# A minibinder for Aeropyrum ribonuclease P protein component 2

Target sequence: MRLRRLAGRRPRRRYVAFEVLSLDGPPPGKGEFEEALRGVYLKAFGAESLALARPRIVYYEEESGRGVVAVVRDYRYHILAALGLVRMAGGRRVLVVPLRTSGTVKGALRAFRSPGAPGRGGV

Starting binder sequence: DKKKEKKIKKAAESVAKKGYNLSSEELEKALTKAYEKAKEEGLSEEDLIYLKMSLTDAADEYDEEYFKEVSSILEKL

Computed backbone of the complex, before any changes:
Amino acid sequence: MRLRRLAGRRPRRRYVAFEVLSLDGPPPGKGEFEEALRGVYLKAFGAESLALARPRIVYYEEESGRGVVAVVRDYRYHILAALGLVRMAGGRRVLVVPLRTSGTVKGALRAFRSPGAPGRGGV
Amino acid sequence: DKKKEKKIKKAAESVAKKGYNLSSEELEKALTKAYEKAKEEGLSEEDLIYLKMSLTDAADEYDEEYFKEVSSILEKL
Repeated sequence: MRLRRLAGRRPRRRYVAFEVLSLDGPPPGKGEFEEALRGVYLKAFGAESLALARPRIVYYEEESGRGVVAVVRDYRYHILAALGLVRMAGGRRVLVVPLRTSGTVKGALRAFRSPGAPGRGGV
Repeated sequence: DKKKEKKIKKAAESVAKKGYNLSSEELEKALTKAYEKAKEEGLSEEDLIYLKMSLTDAADEYDEEYFKEVSSILEKL
């Protein structure tokens, strides 16, 4: 039996699109990345902050390392810092590049669109 | 194309709501069916990604177990 959370009382969230660039092979798996991100967040900001921020990976494509993390709005800068602090995930060296912060899931997804920018053609 | 984005989001919220009361096996079938139907209807790869993100985000409104279950199923798709 599942217990439903009180709907409509959820804090406002922000969505940060990011890309995980692996320096030592393929990008890490979602669970490996989640563990690394949670760990660096915990070390930098503590357990109370982590519990309040509630970071959640709502999208992650393992082939590309593209993902979106949802976080409580008041902790958006903490999650941005934590993303930049991740250096190892799944035994691989990584560089995490934040791409866009948005108040909506769709806004965050725009980070992965093919813009008409020079040098992008066909990539 | 804001109208299509809103339709996808509302569909995701509806599926997540109905799925909350399903068994794990029924939920997997429902999510797979919704995703495959969207593919058959010709949604672009970007819209399919948006559908999956919207489903995962909607599931997070319920509880952590449901969020993890929906996320796990959608990763296979």

The target is ribonuclease P protein component 2 from Aeropyrum, and the binder is a helical protein of 77 residues. The site spans target strands (R13, Y15, R56, V58, Y59), helices (K30, V105, K106, L109) and arginine-rich loops (R10, R54, R113). The binder meets it mainly with helix 3, flanked by helices 1 and 4.

All structures and binding outcomes here are computed predictions, not measurements. Each round mutates the best design so far, called the incumbent.

## Around the target's R56

Round 1 changes D to K at position 60, and the binder is predicted to lose affinity. In helix 3, D60 forms salt bridges with target R13, R54 and R56. Lysine probably meets repulsion there, although the variant cannot be placed reliably on the target. D60 stays.

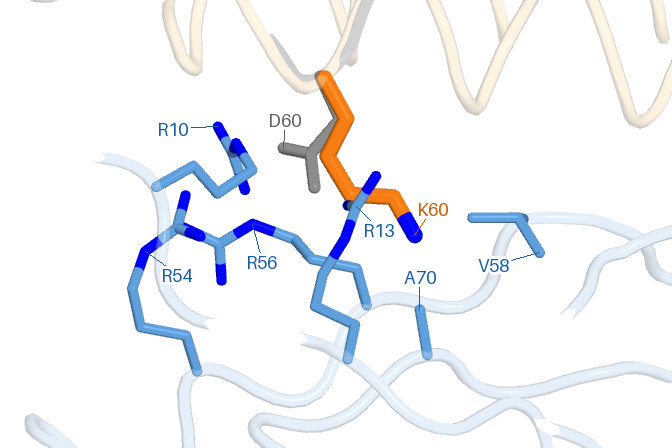
D to K at position 60, overlaid on the earlier pose near target R13, R54 and R56, with the old side chain gray, the new orange and target residues blue. Dashes in these pictures mark polar contacts in a single prediction; some don't hold up in repeat predictions, and the text doesn't count them.

Round 2 changes F to M at position 67, and the modelled grip worsens. F67, in helix 4, rests against target R56. A flat ring may suit arginine better than a flexible chain does, but the variant's pose is too uncertain to confirm this. F67 remains.

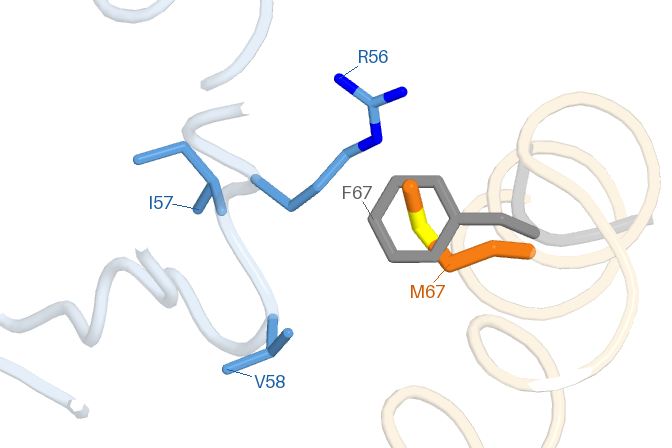
F to M at position 67, overlaid on the earlier pose beside target R56, I57 and V58.

## Around the target's K106 and the binder's helix 1

In round 3, Y to H at position 50 makes the predicted interaction stronger. The helix 3 tyrosine lies against target V105, K106 and L109, while the smaller histidine keeps only K106. Binder Y20 also loses hydrogen bonds to target R2 and R4, and binder Y66 leaves R2. These losses do not explain the gain, but H50 joins the incumbent.

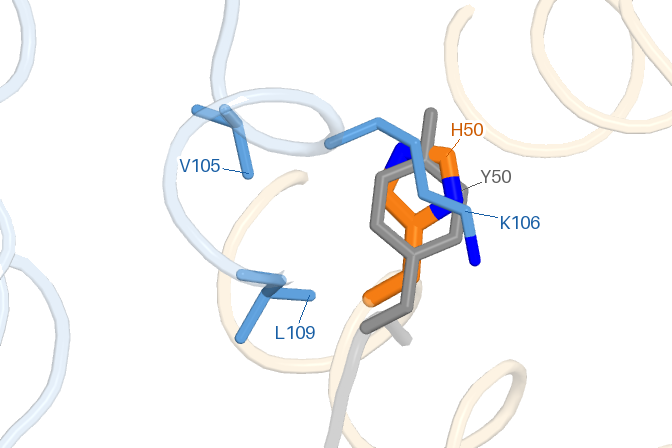
Y to H at position 50, with target V105, K106 and L109.

Round 4 changes Y to F at position 20, and the variant is expected to associate about as readily as the incumbent. This helix 1 ring touches target R2 before, and R2 and L3 after, while binder S71 gains a hydrogen bond to target K30. The tyrosine hydroxyl seems dispensable, but the mutation is not kept.

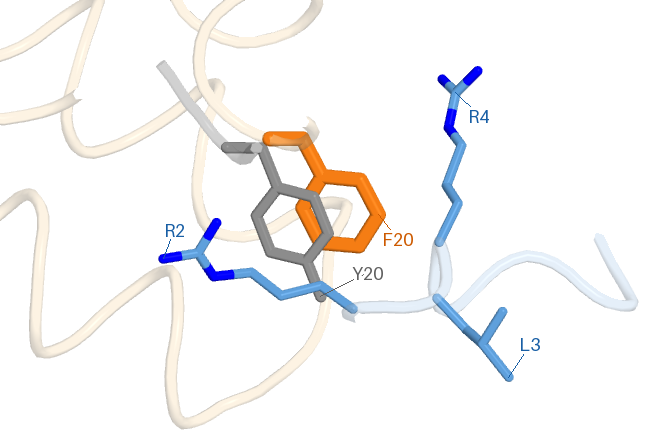
Y to F at position 20, with target R2, L3 and R4.

After round 5's change of E to M at position 5, predicted affinity falls. E5, in helix 1, lies against target K106 and pairs with R110. Methionine yields no dependable pose, plausibly because it cannot offer these basic residues a negative charge. E5 is retained.

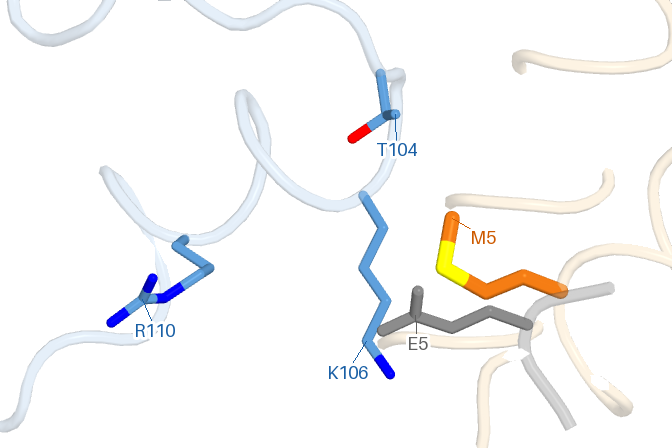
E to M at position 5, with target T104, K106 and R110.

With M to V at position 53, the round 6 binder is predicted to grip far better. The helix 3 methionine contacts target Y59, V68, V105 and L109. Valine exchanges V68 for V58, and the hydrogen bond from binder S71 to target K30 appears. A compact, branched side chain may let the helix settle more snugly on this hydrophobic patch. V53 is carried forward.

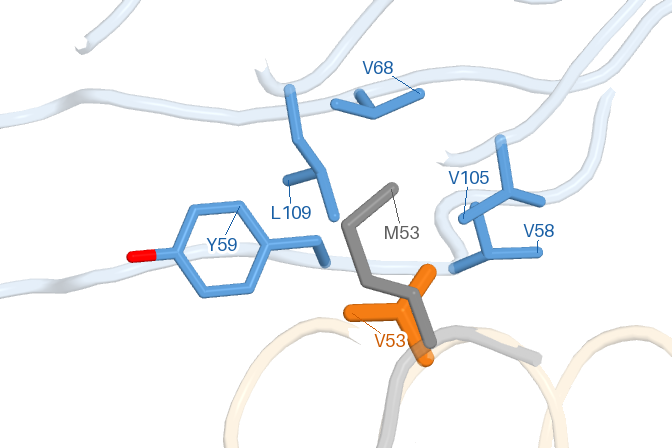
M to V at position 53, with target V58, Y59, V68, V105 and L109.

In round 7, E to Y at position 46 makes the computed interaction neither stronger nor weaker. Early in helix 3, E46 forms salt bridges with target K106 and R113. Tyrosine instead leans on L109 and R113 and hydrogen-bonds to the R110 backbone, apparently an even trade. E46 stays.

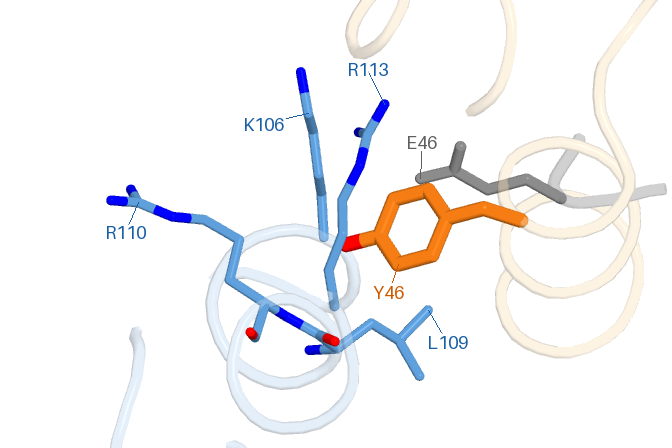
E to Y at position 46, with target K106, L109, R110 and R113.

## Helix 3 and the target's R10 and R13

Round 8 combines I to V at position 49, S to L at position 54, E to D at position 61 and Y to W at position 62. The variant is expected to associate far less readily. In the incumbent, I49 contacts target Y59 and L109, S54 grazes V105, E61 pairs with R10, and Y62 has no lasting partner. The new pose is unreliable, and no single mutation can be blamed. All are dropped.

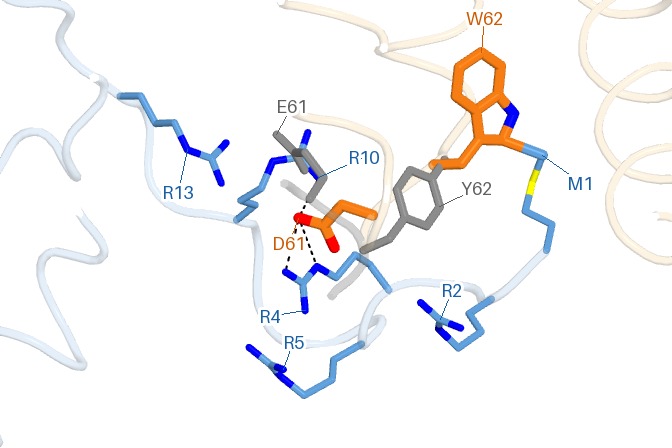
E to D at position 61 and Y to W at position 62, with target R2, R4, R5, R10 and R13.

After round 9's change of D to E at position 57, predicted affinity drops sharply. D57 pairs with target R10 and R13, hydrogen-bonds to Y15 and touches V105, and its backbone also bonds to R10. Glutamate keeps the charge yet finds no convincing pose, suggesting that this network has no room for an extra methylene. D57 remains.

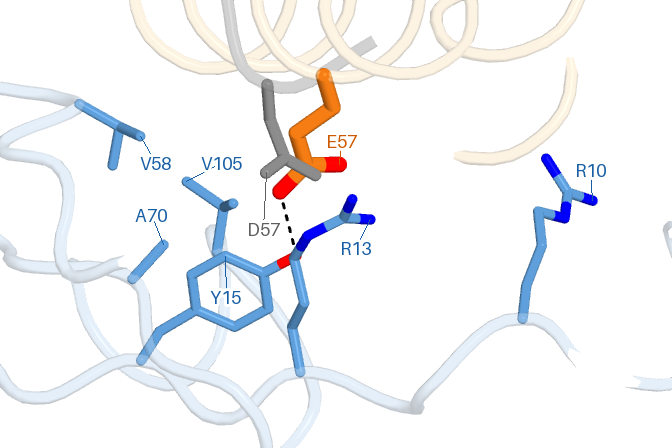
D to E at position 57, with target R10, R13, Y15 and V105.

With D to R at position 60, the round 10 binder grips far worse in the model. D60 by now bridges to target R10 as well as R13, R54 and R56. Like lysine, arginine leaves the binding mode uncertain, and both results point to charge repulsion. The aspartate is kept.

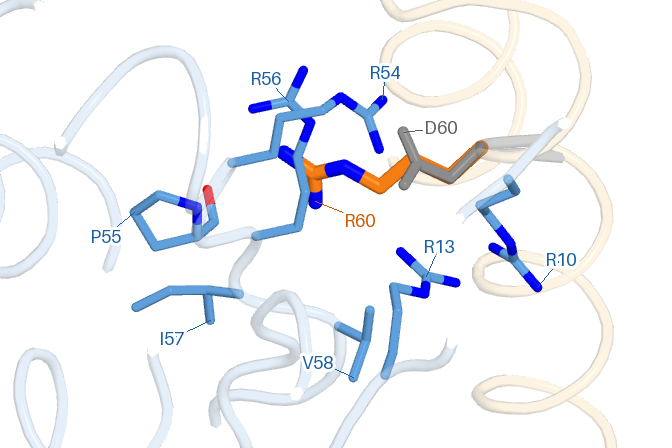
D to R at position 60, overlaid on the earlier pose near target R10, R13, R54 and R56.

Round 11 combines E to D at position 5, V to F at position 53, F to W at position 67 and S to D at position 71. The predicted interaction is far weaker. The original residues engage, respectively, target K106 and R110, the hydrophobic patch, R56 and K30. Larger rings could crowd the interface, but without a trustworthy pose or separate tests the cause is unresolved. None is adopted.

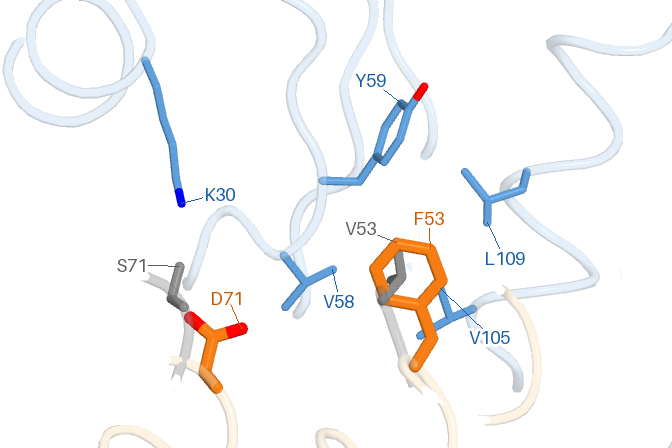
V to F at position 53 and S to D at position 71, with target K30, V58, Y59, V105 and L109.

Round 12 changes E to Y at position 61, and the variant is expected to associate far less readily. E61 forms a salt bridge with target R10. Tyrosine lies against R10 and R13 and hydrogen-bonds to the P11 backbone, but binder D57 loses its backbone bond to R10, and binder D60 its salt bridge there. The ring apparently cannot replace the charge amid these arginines. E61 stays.

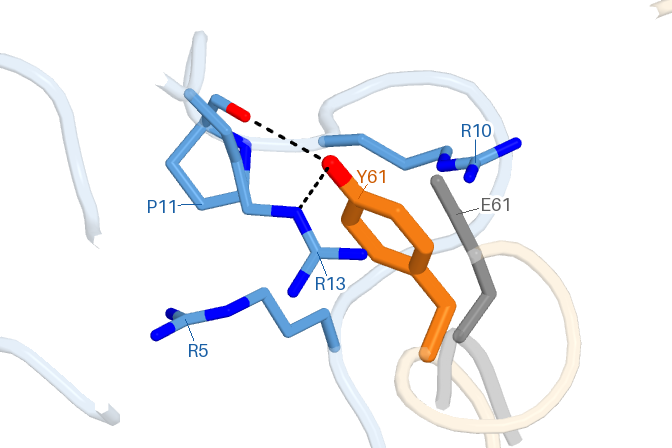
E to Y at position 61, with target R10, P11 and R13.

After round 13's change of D to A at position 57, predicted affinity declines. Alanine gives up the polar bonds to target R10, R13 and Y15 and only brushes Y15, V58 and V105. Binder D60 also loses target R10, while binder Y20 gains contact with target R4. Together with the glutamate result, this suggests that both charge and length matter. D57 is retained.

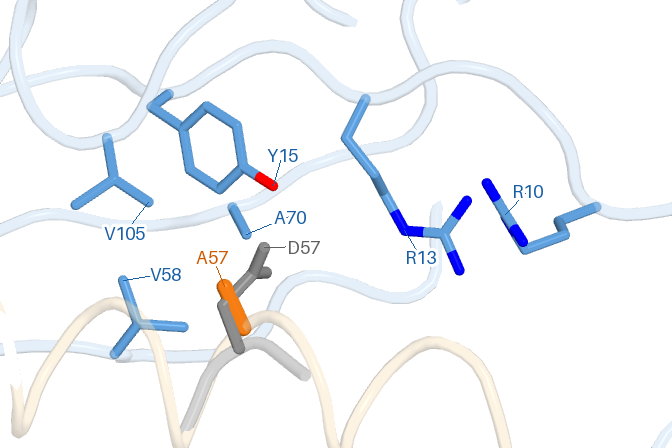
D to A at position 57, with target R10, R13, Y15, V58 and V105.

## The target's V58 and the rim of the site

With T to V at position 56, the round 14 binder is predicted to grip better. Both side chains sit against target V58 from helix 3. Replacing a hydroxyl with a methyl preserves the shape and probably suits this nonpolar neighbour. Binder E64 also gains a salt bridge with target R56. V56 enters the incumbent.

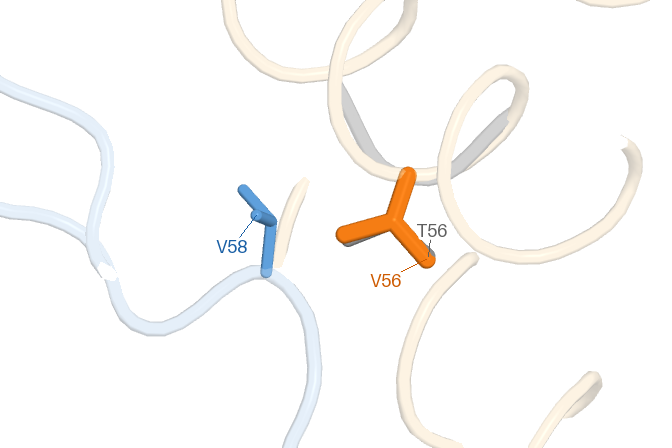
T to V at position 56, with target V58.

Round 15 combines E to D at position 5, Y to F at position 20, A to E at position 58 and D to N at position 63. The computed interaction is stronger. Binder D5 forms its salt bridge with target K106, where E5 used R110. F20 lets go of target R2, position 58 has no steady partner before or after, and N63 loses a faint contact with target R5. Binder D60 trades its bridge to target R10 for a backbone hydrogen bond to R54. Credit cannot be assigned to any one mutation, and all are kept.

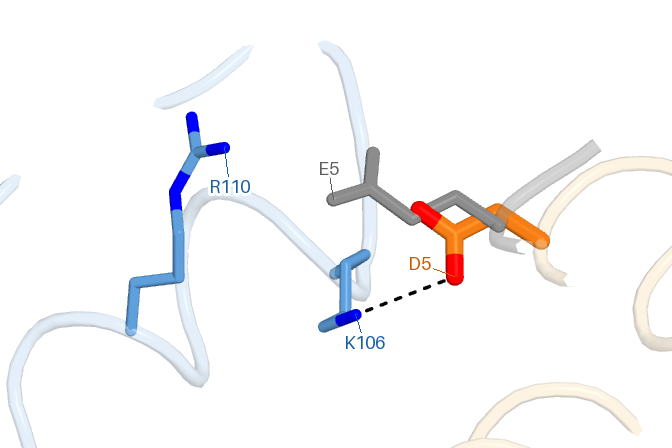
E to D at position 5, with target K106 and R110.

Round 16 changes E to D at position 75, and the variant is expected to associate about as readily as the incumbent. Either acid forms a salt bridge from helix 4 to target K30, so length seems unimportant here. E75 stays.

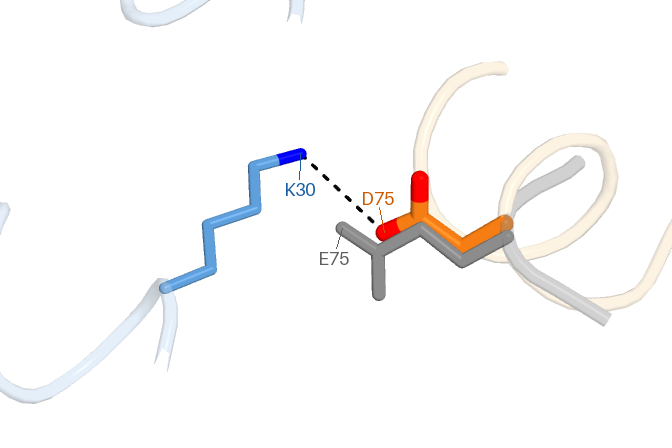
E to D at position 75, with target K30.

## What the target asks of a binder

The best design is the one from round 15, which has a confidently modelled interface and is predicted to bind far better than the starting binder.

Its sequence: DKKKDKKIKKAAESVAKKGFNLSSEELEKALTKAYEKAKEEGLSEEDLIHLKVSLVDEADEYNEEYFKEVSSILEKL

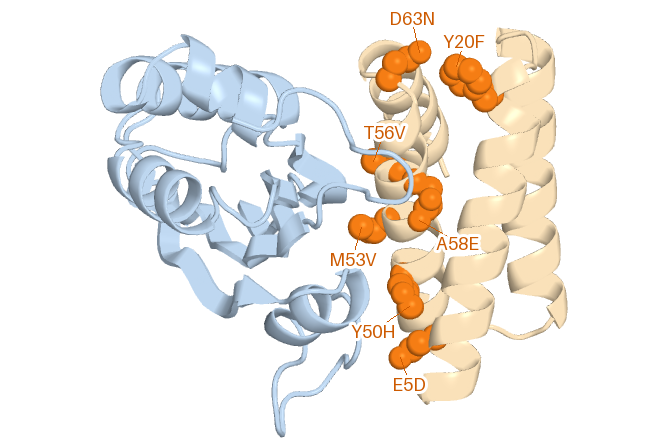
The whole final complex, with the target pale blue, the binder pale orange and side chains that differ from the start as orange spheres.

The predictions favor a helix 3 that is nonpolar in the middle and acidic toward its end. Binder I49, V53 and V56 cover target V58, Y59, V105 and L109, with valine preferred over methionine at 53 and over threonine at 56. Nearby, histidine is favored over tyrosine at 50.

Binder D57, D60 and E61 answer the target's arginines, chiefly R13, R54 and R56, and D57 also bonds to Y15. The predictions favor aspartate specifically at 57, phenylalanine at 67 against target R56, and an acid at 5 near target K106. Binder E64 adds a salt bridge to target R56, while S71 and E75 engage K30. Positions 20, 46 and 75 tolerate the alternatives tried.

The changes to avoid, by these predictions, are positive charge at 60, lengthening or removing the acid at 57, tyrosine at 61, and methionine at 5 or 67.